# Designing a minibinder for the SWI3A SWIRM domain

The binder covers a patch of helices and loops on the SWIRM domain of Arabidopsis thaliana SWI3A, a SWI/SNF complex subunit. This surface mixes hydrophobic side chains, charged residues and exposed backbone.

Target sequence: YTIPAQSSWFLWDDIHEIERREFAEFFTESSITRTPKVYKEYRDFIINKFREDTCRRLTFTSVRKFLVGDVNLLQKVFLFLEKWGLINFSSSLKKNDH

Starting 70-residue binder: SEEEEDDLAAIEARRRAFALAREAIEELRGERGFSREAAIEIVRSYEESGESPLVIVNLAYLLEQAFENQ

Predicted complex (target, then binder):
């Protein structure tokens, strides 16, 4: 799987300024869950789940089977990743022939 | 099937996180004191003991809910 050019800023081991602006509530460091670490774990889990089978569209419903969290917040992360093509990029999705 | 295996894995990970959350809440209501700092230390100790990142992030959310329900 090759990430799209529009998301070339993405670094697996870092949190980019684009992400920090979108998810400012995770950078308060005043709660157990609204922290940069928790954001990064949500992001990393969702991307890795998609990478298990890049030919299939990952659904938010399937992510929710695993992640217990604020539904609105998790959906915001999911949609952000989809917008940038880090998951579900159309050129990577193929018909499953099994 | 793969979907059945994902469902079972999801159920087990959620069950584990809830069990750990229950134990952590008992510690917080006991000698540790009911504070977010103490909860963060408990989560860190489970992480150091080898709990998966999925279980840890779900545990953190469940503990946050306990504080928000004060």
């Amino acid at each position: 799987y090759t990430i799209p050019a529009q998301s070339s800023w993405f670094l697996w081991d870092d949190i980019h300024e684009i992400e920090r602006r979108e998810f400012a509530e995770f950078f308060t460091e005043s709660s157990i869950t609204r922290t940069p670490k928790v954001y990064k774990e949500y992001r990393d889990f969702i991307i890795n789940k998609f990478r298990e089978d890049t030919c299939r569209r990952l659904t938010f419903t399937s992510v929710r089977k695993f992640l217990v969290g604020d539904v609105n917040l998790l959906q915001k992360v999911f949609l952000f990743l989809e917008k940038w093509g880090l998951i579900n990029f159309s050129s990577s999705l193929k018909k499953n022939d099994h | 099937s793969e979907e059945e295996e994902d469902d079972l894995a999801a159920i087990e990970a959620r069950r584990r996180a809830f069990a750990l959350a229950r134990e952590a809440i008992e510690e917080l209501r006991g000698e540790r004191g009911f504070s977010r700092e103490a909860a963060i230390e408990i989560v860190r100790s489970y992480e150091e003991s080898g709990e998966s990142p999925l279980v840890i992030v779900n545990l953190a959310y469940l503990l946050e809910q306990a504080f928000e329900n004060q």

Binder helix 3 lies across target E41, Y42 and F45 and the stretches S31–R34 and F66–D70. Helix 1 meets target K49 and K65, while helix 2 reaches target I32 and K37. All structures and binding outcomes here are computed, not measured. Each variant is built on the incumbent, the best design so far.

Variant 1. Is L54→M/V57→L predicted to loosen the binder's grip? Result: Yes, the modelled grip loosens greatly. On helix 3, M54 keeps target F45 and F66 but loses L67, while L57 adds target V38 and L67. Poorer packing at position 54 may be responsible, though the pair cannot be separated here.

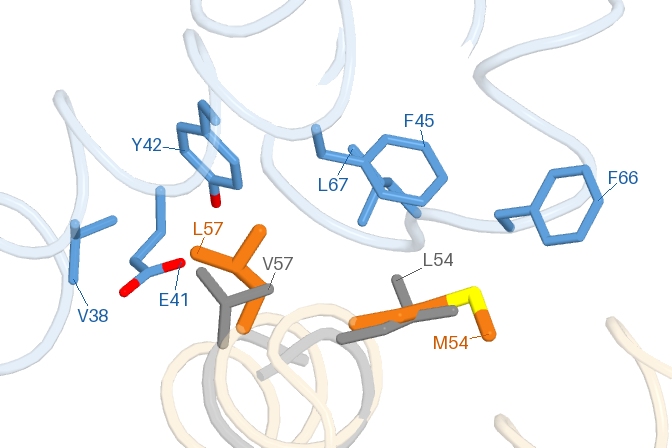
L54→M/V57→L near target Y42, F45, F66 and L67, with old side chains gray, new ones orange and target residues blue. Dashes in these pictures mark polar contacts in a single prediction; a bond that most other predictions lack is treated as absent in the text.

Variant 2. Does Y61→T/L63→V leave predicted binding increased, decreased or unchanged? Result: Decreased. On helix 3, Y61 rests against target T33, V68 and G69. Threonine gives up T33 and hydrogen-bonds to target Y42 and the V68 backbone, apparently without making up for the ring. Binder position 63 only grazes target I32 either way.

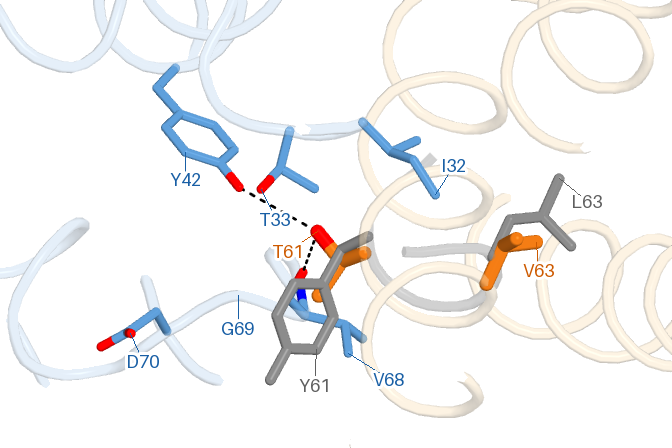
Y61→T/L63→V near target I32, T33, Y42 and V68.

Variant 3. Is Y61→V/L63→Y enhancing, neutral or detrimental for predicted affinity? Result: Strongly detrimental. The ring that touches target T33, V68 and G69 is gone, but the binder cannot be placed reliably, so there are no new contacts to interpret.

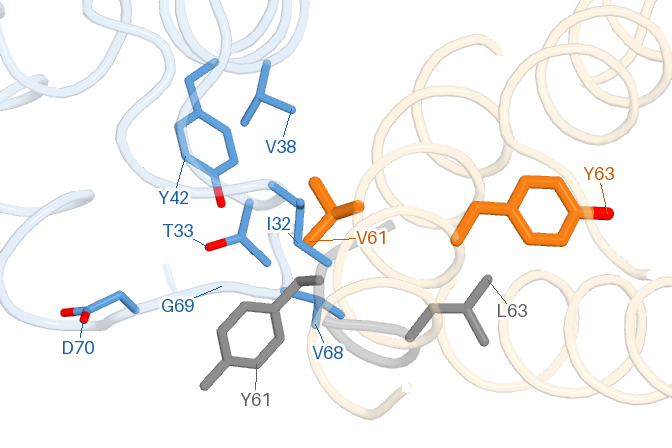
Y61→V/L63→Y near target I32, T33, V68 and G69.

Variant 4. Does R36→L/Y61→V bring a computed gain in affinity? Result: No, predicted affinity falls. Position 36 on helix 2 still touches target I32. V61 keeps target T33 and V68 but misses G69, suggesting that valine covers too little of this loop. Helix 1 also loses salt bridges to target K49 and K65.

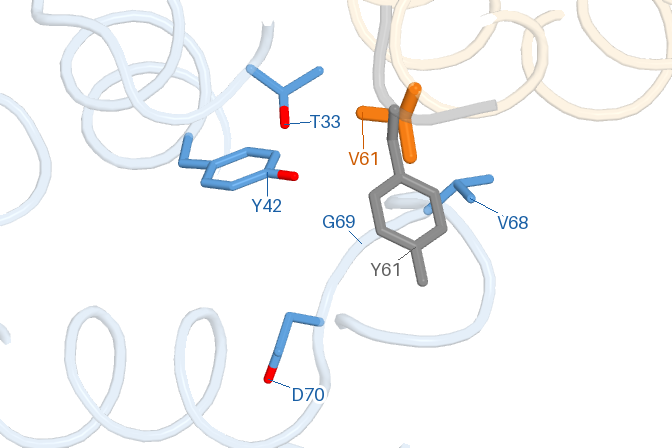
Y61→V near target T33, V68 and G69.

Variant 5. Would R14→Y be preferred over the incumbent for engaging the target? Result: No, predicted binding is about equal. On helix 1, tyrosine retains arginine's contact with target V68 but drops its hydrogen bond to the target R64 backbone, which therefore looks dispensable.

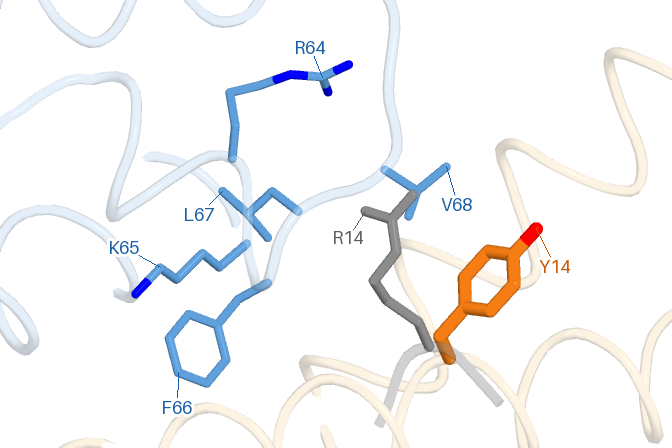
R14→Y near target R64 and V68.

Variant 6. Would N58→Y be expected to lose grip on the target? Result: Yes, the predicted loss is large. On helix 3, N58 hydrogen-bonds to the backbone of target F66 and V68. Tyrosine keeps the F66 bond but loses the V68 bond and contact with target L67. A compact amide probably fits this backbone better.

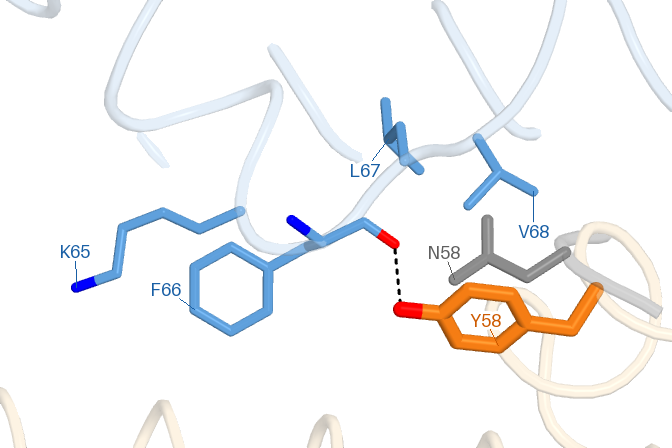
N58→Y near target F66, L67 and V68.

Variant 7. Does modelled binding rise, fall or hold with E64→R? Result: It falls sharply. On helix 3, E64 lies against target I32 and T33 and hydrogen-bonds to the I32 backbone. Arginine cannot accept hydrogen bonds as a carboxylate does, a possible cause, though no dependable complex emerges to check this.

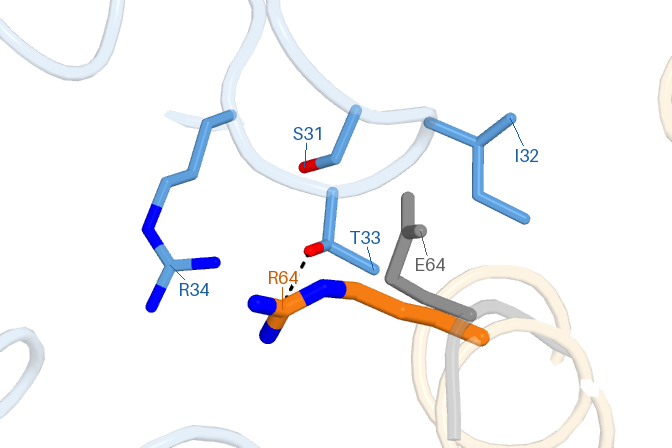
E64→R near target S31, I32, T33 and R34.

Variant 8. Is the computed effect of R36→Y/L54→W on affinity enhancing, neutral or detrimental? Result: Highly detrimental. Y36 preserves contact with target I32, but W54 loses target L67, and binder E64 loses its backbone hydrogen bond. Tryptophan may be too bulky for leucine's place, although it is not tested alone.

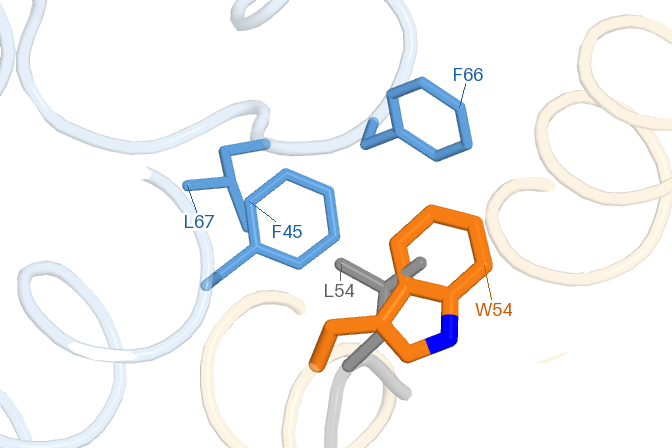
L54→W near target F45, F66 and L67.

Variant 9. Is V57→L/E64→D a gain-of-affinity pair? Result: No, predicted affinity is essentially unchanged. L57 meets target E41 and Y42, as valine does. D64 keeps the backbone bond to target I32 and adds bonds to S31 and T33, suggesting that a shorter acid also suits this loop.

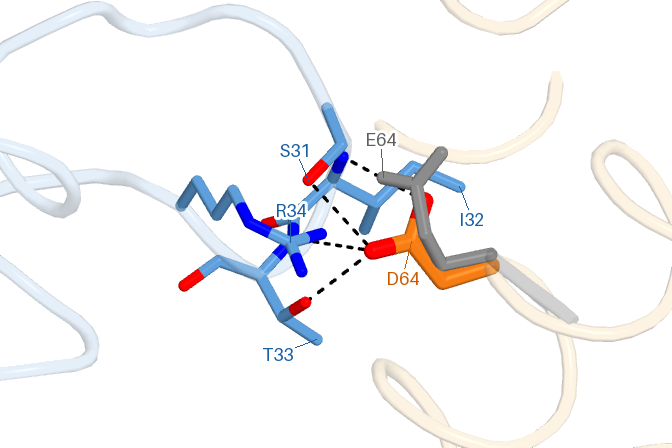
E64→D near target S31, I32 and T33.

Variant 10. Would V57→Q/Y61→Q engage the target better than the incumbent? Result: No, the incumbent is predicted to bind far better. Polar amides replace side chains that sit against target Y42 and V68, respectively. Lost hydrophobic packing is plausible, but the new arrangement is too uncertain to confirm it.

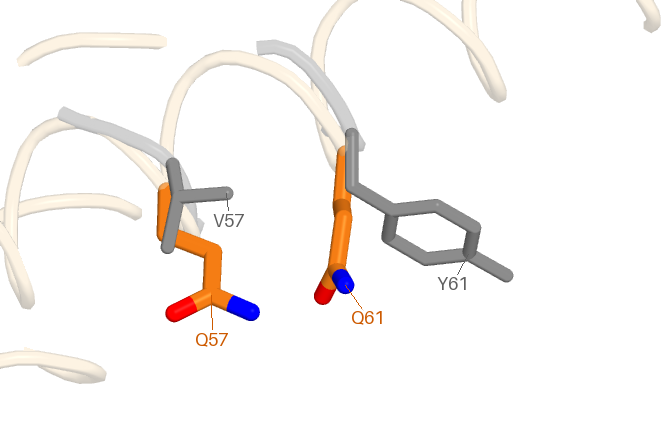
V57→Q/Y61→Q, with the old binder superimposed on the new pose.

Variant 11. Would D7→W/R36→H weaken the binder's hold? Result: No, the predicted hold stays about the same. On helix 1, W7 exchanges a salt bridge with target K65 for packing against it, while H36 maintains contact with target I32. Both binder positions appear tolerant.

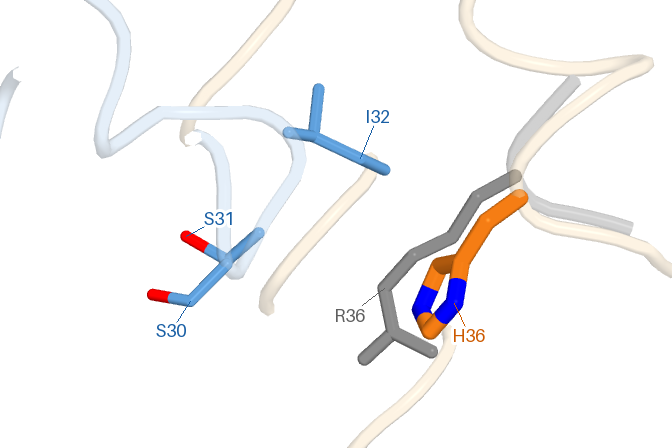
R36→H near target S30, S31 and I32.

Variant 12. Is predicted binding increased, decreased or unchanged by N58→L/Y61→M? Result: Greatly decreased. Leucine's side chain cannot make asparagine's bonds to the target F66 and V68 backbone, and methionine lacks tyrosine's ring. Either could matter, but the model gives no trustworthy placement.

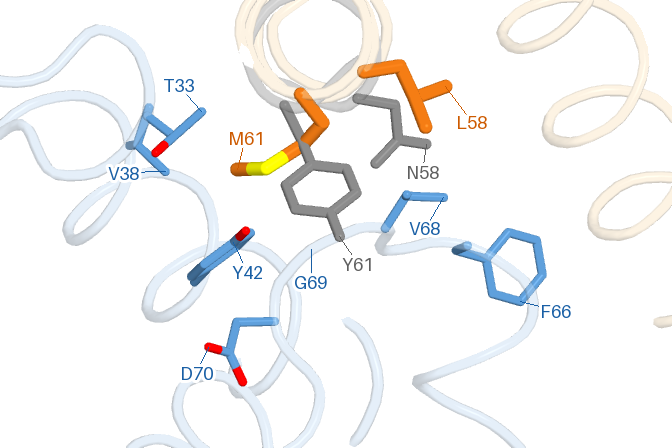
N58→L/Y61→M near target T33, F66, V68 and G69.

Variant 13. Is Y61→T alone enhancing, neutral or detrimental for modelled affinity? Result: Detrimental. Threonine again trades contact with target T33 for hydrogen bonds to Y42 and the V68 backbone, and helix 1's salt bridges shift. The decline occurs without L63→V, supporting a role for tyrosine's broad ring.

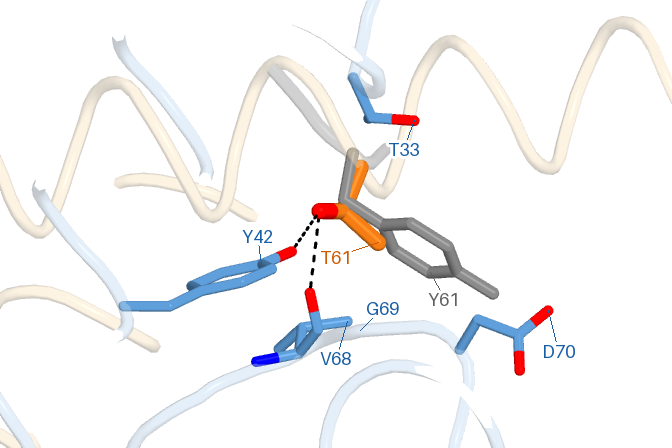
Y61→T near target T33, Y42 and V68.

Variant 14. Does A13→V/I40→L gain affinity? Result: Yes, predicted affinity improves. On helix 1, V13 brushes target F66, where alanine has no steady contact. On helix 2, L40 settles against target I32, which isoleucine scarcely reaches. Fuller hydrophobic coverage may explain the gain, though neither mutation is isolated. Both carry forward in the new incumbent.

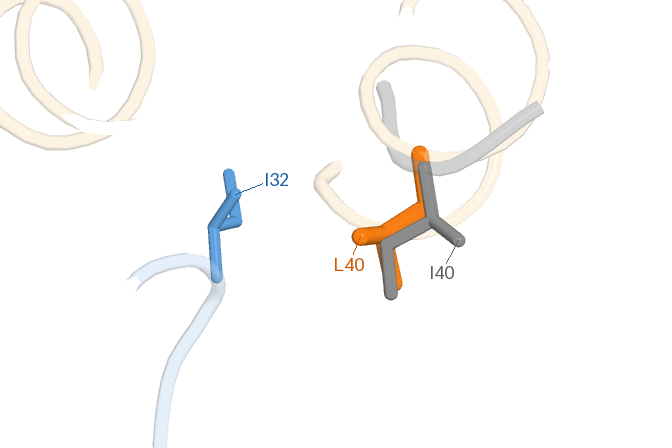
I40→L near target I32.

Variant 15. Would P53→M/A60→K be preferred over the incumbent? Result: Yes, it is predicted to bind better, and both mutations are kept. On helix 3, M53 touches target E41, as proline does. K60 turns a glancing contact with target I32 into packing, despite the like charge of target K37 nearby. Binder L54 also gains contact with target F66 and L67. Added packing may outweigh the repulsion, but credit belongs to the pair.

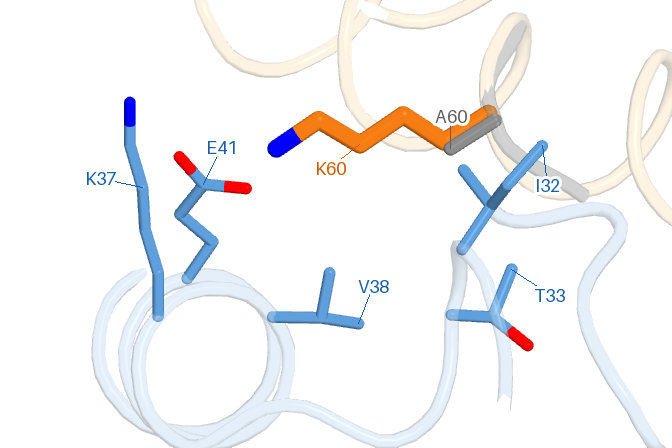
A60→K near target I32, T33 and K37.

Variant 16. Would S49→A/V57→L lose grip? Result: No, the computed grip is about the same. Position 49 on helix 2 has no steady target contact before or after. L57 touches target V38, E41 and Y42, just as valine does in the incumbent, consistent with little change.

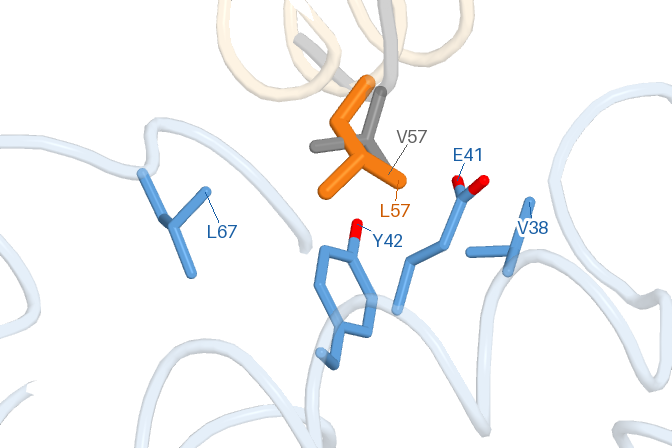
V57→L near target V38, E41, Y42 and L67.

Variant 17. Does V57→L alone increase, decrease or preserve predicted binding? Result: It increases slightly, and the mutation is kept. Leucine retains target V38, E41 and Y42 and also reaches L67. That reach may help, but modestly, since none of the paired variants containing L57 improves on its incumbent.

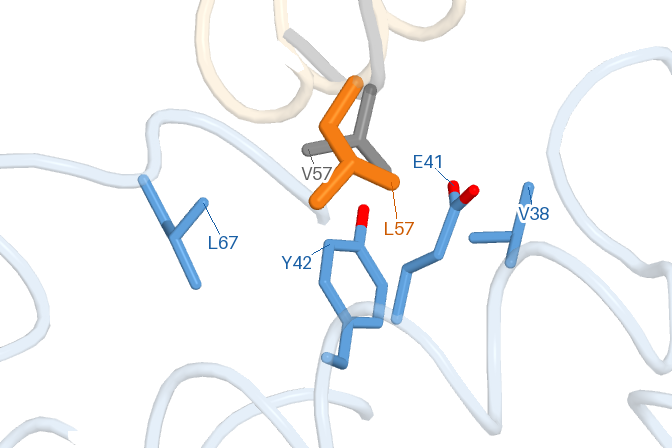
V57→L beside target V38, E41, Y42 and L67.

The best design carries A13→V/I40→L/P53→M/V57→L/A60→K. Its interface is modelled with confidence, and it is predicted to bind far better than the starting binder.

Final sequence: SEEEEDDLAAIEVRRRAFALAREAIEELRGERGFSREAALEIVRSYEESGESMLVILNLKYLLEQAFENQ

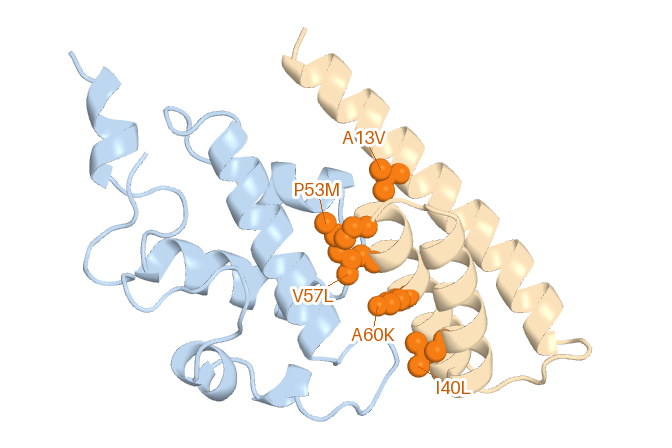
The final complex, with the target pale blue, the binder pale orange and side chains that differ from the start as orange spheres.

For this target, the predictions favor an interface carried by binder helix 3. They favor leucine at 54 against target F45, F66 and L67, and valine or, marginally better, leucine at 57 beside target Y42. Binder position 58 suits asparagine, which bonds to the target backbone. Position 61 suits tyrosine, spanning target T33, V68 and G69, while position 64 suits an acid facing the target's S31–T33 loop.

Around that core, the predictions favor added packing near target I32, as binder L40 and K60 provide, though each arrives with a partner mutation. Binder positions 7, 14 and 36 appear more forgiving. The changes to avoid are tyrosine at 58, smaller side chains at 61, arginine at 64 and, on paired evidence only, methionine or tryptophan at 54.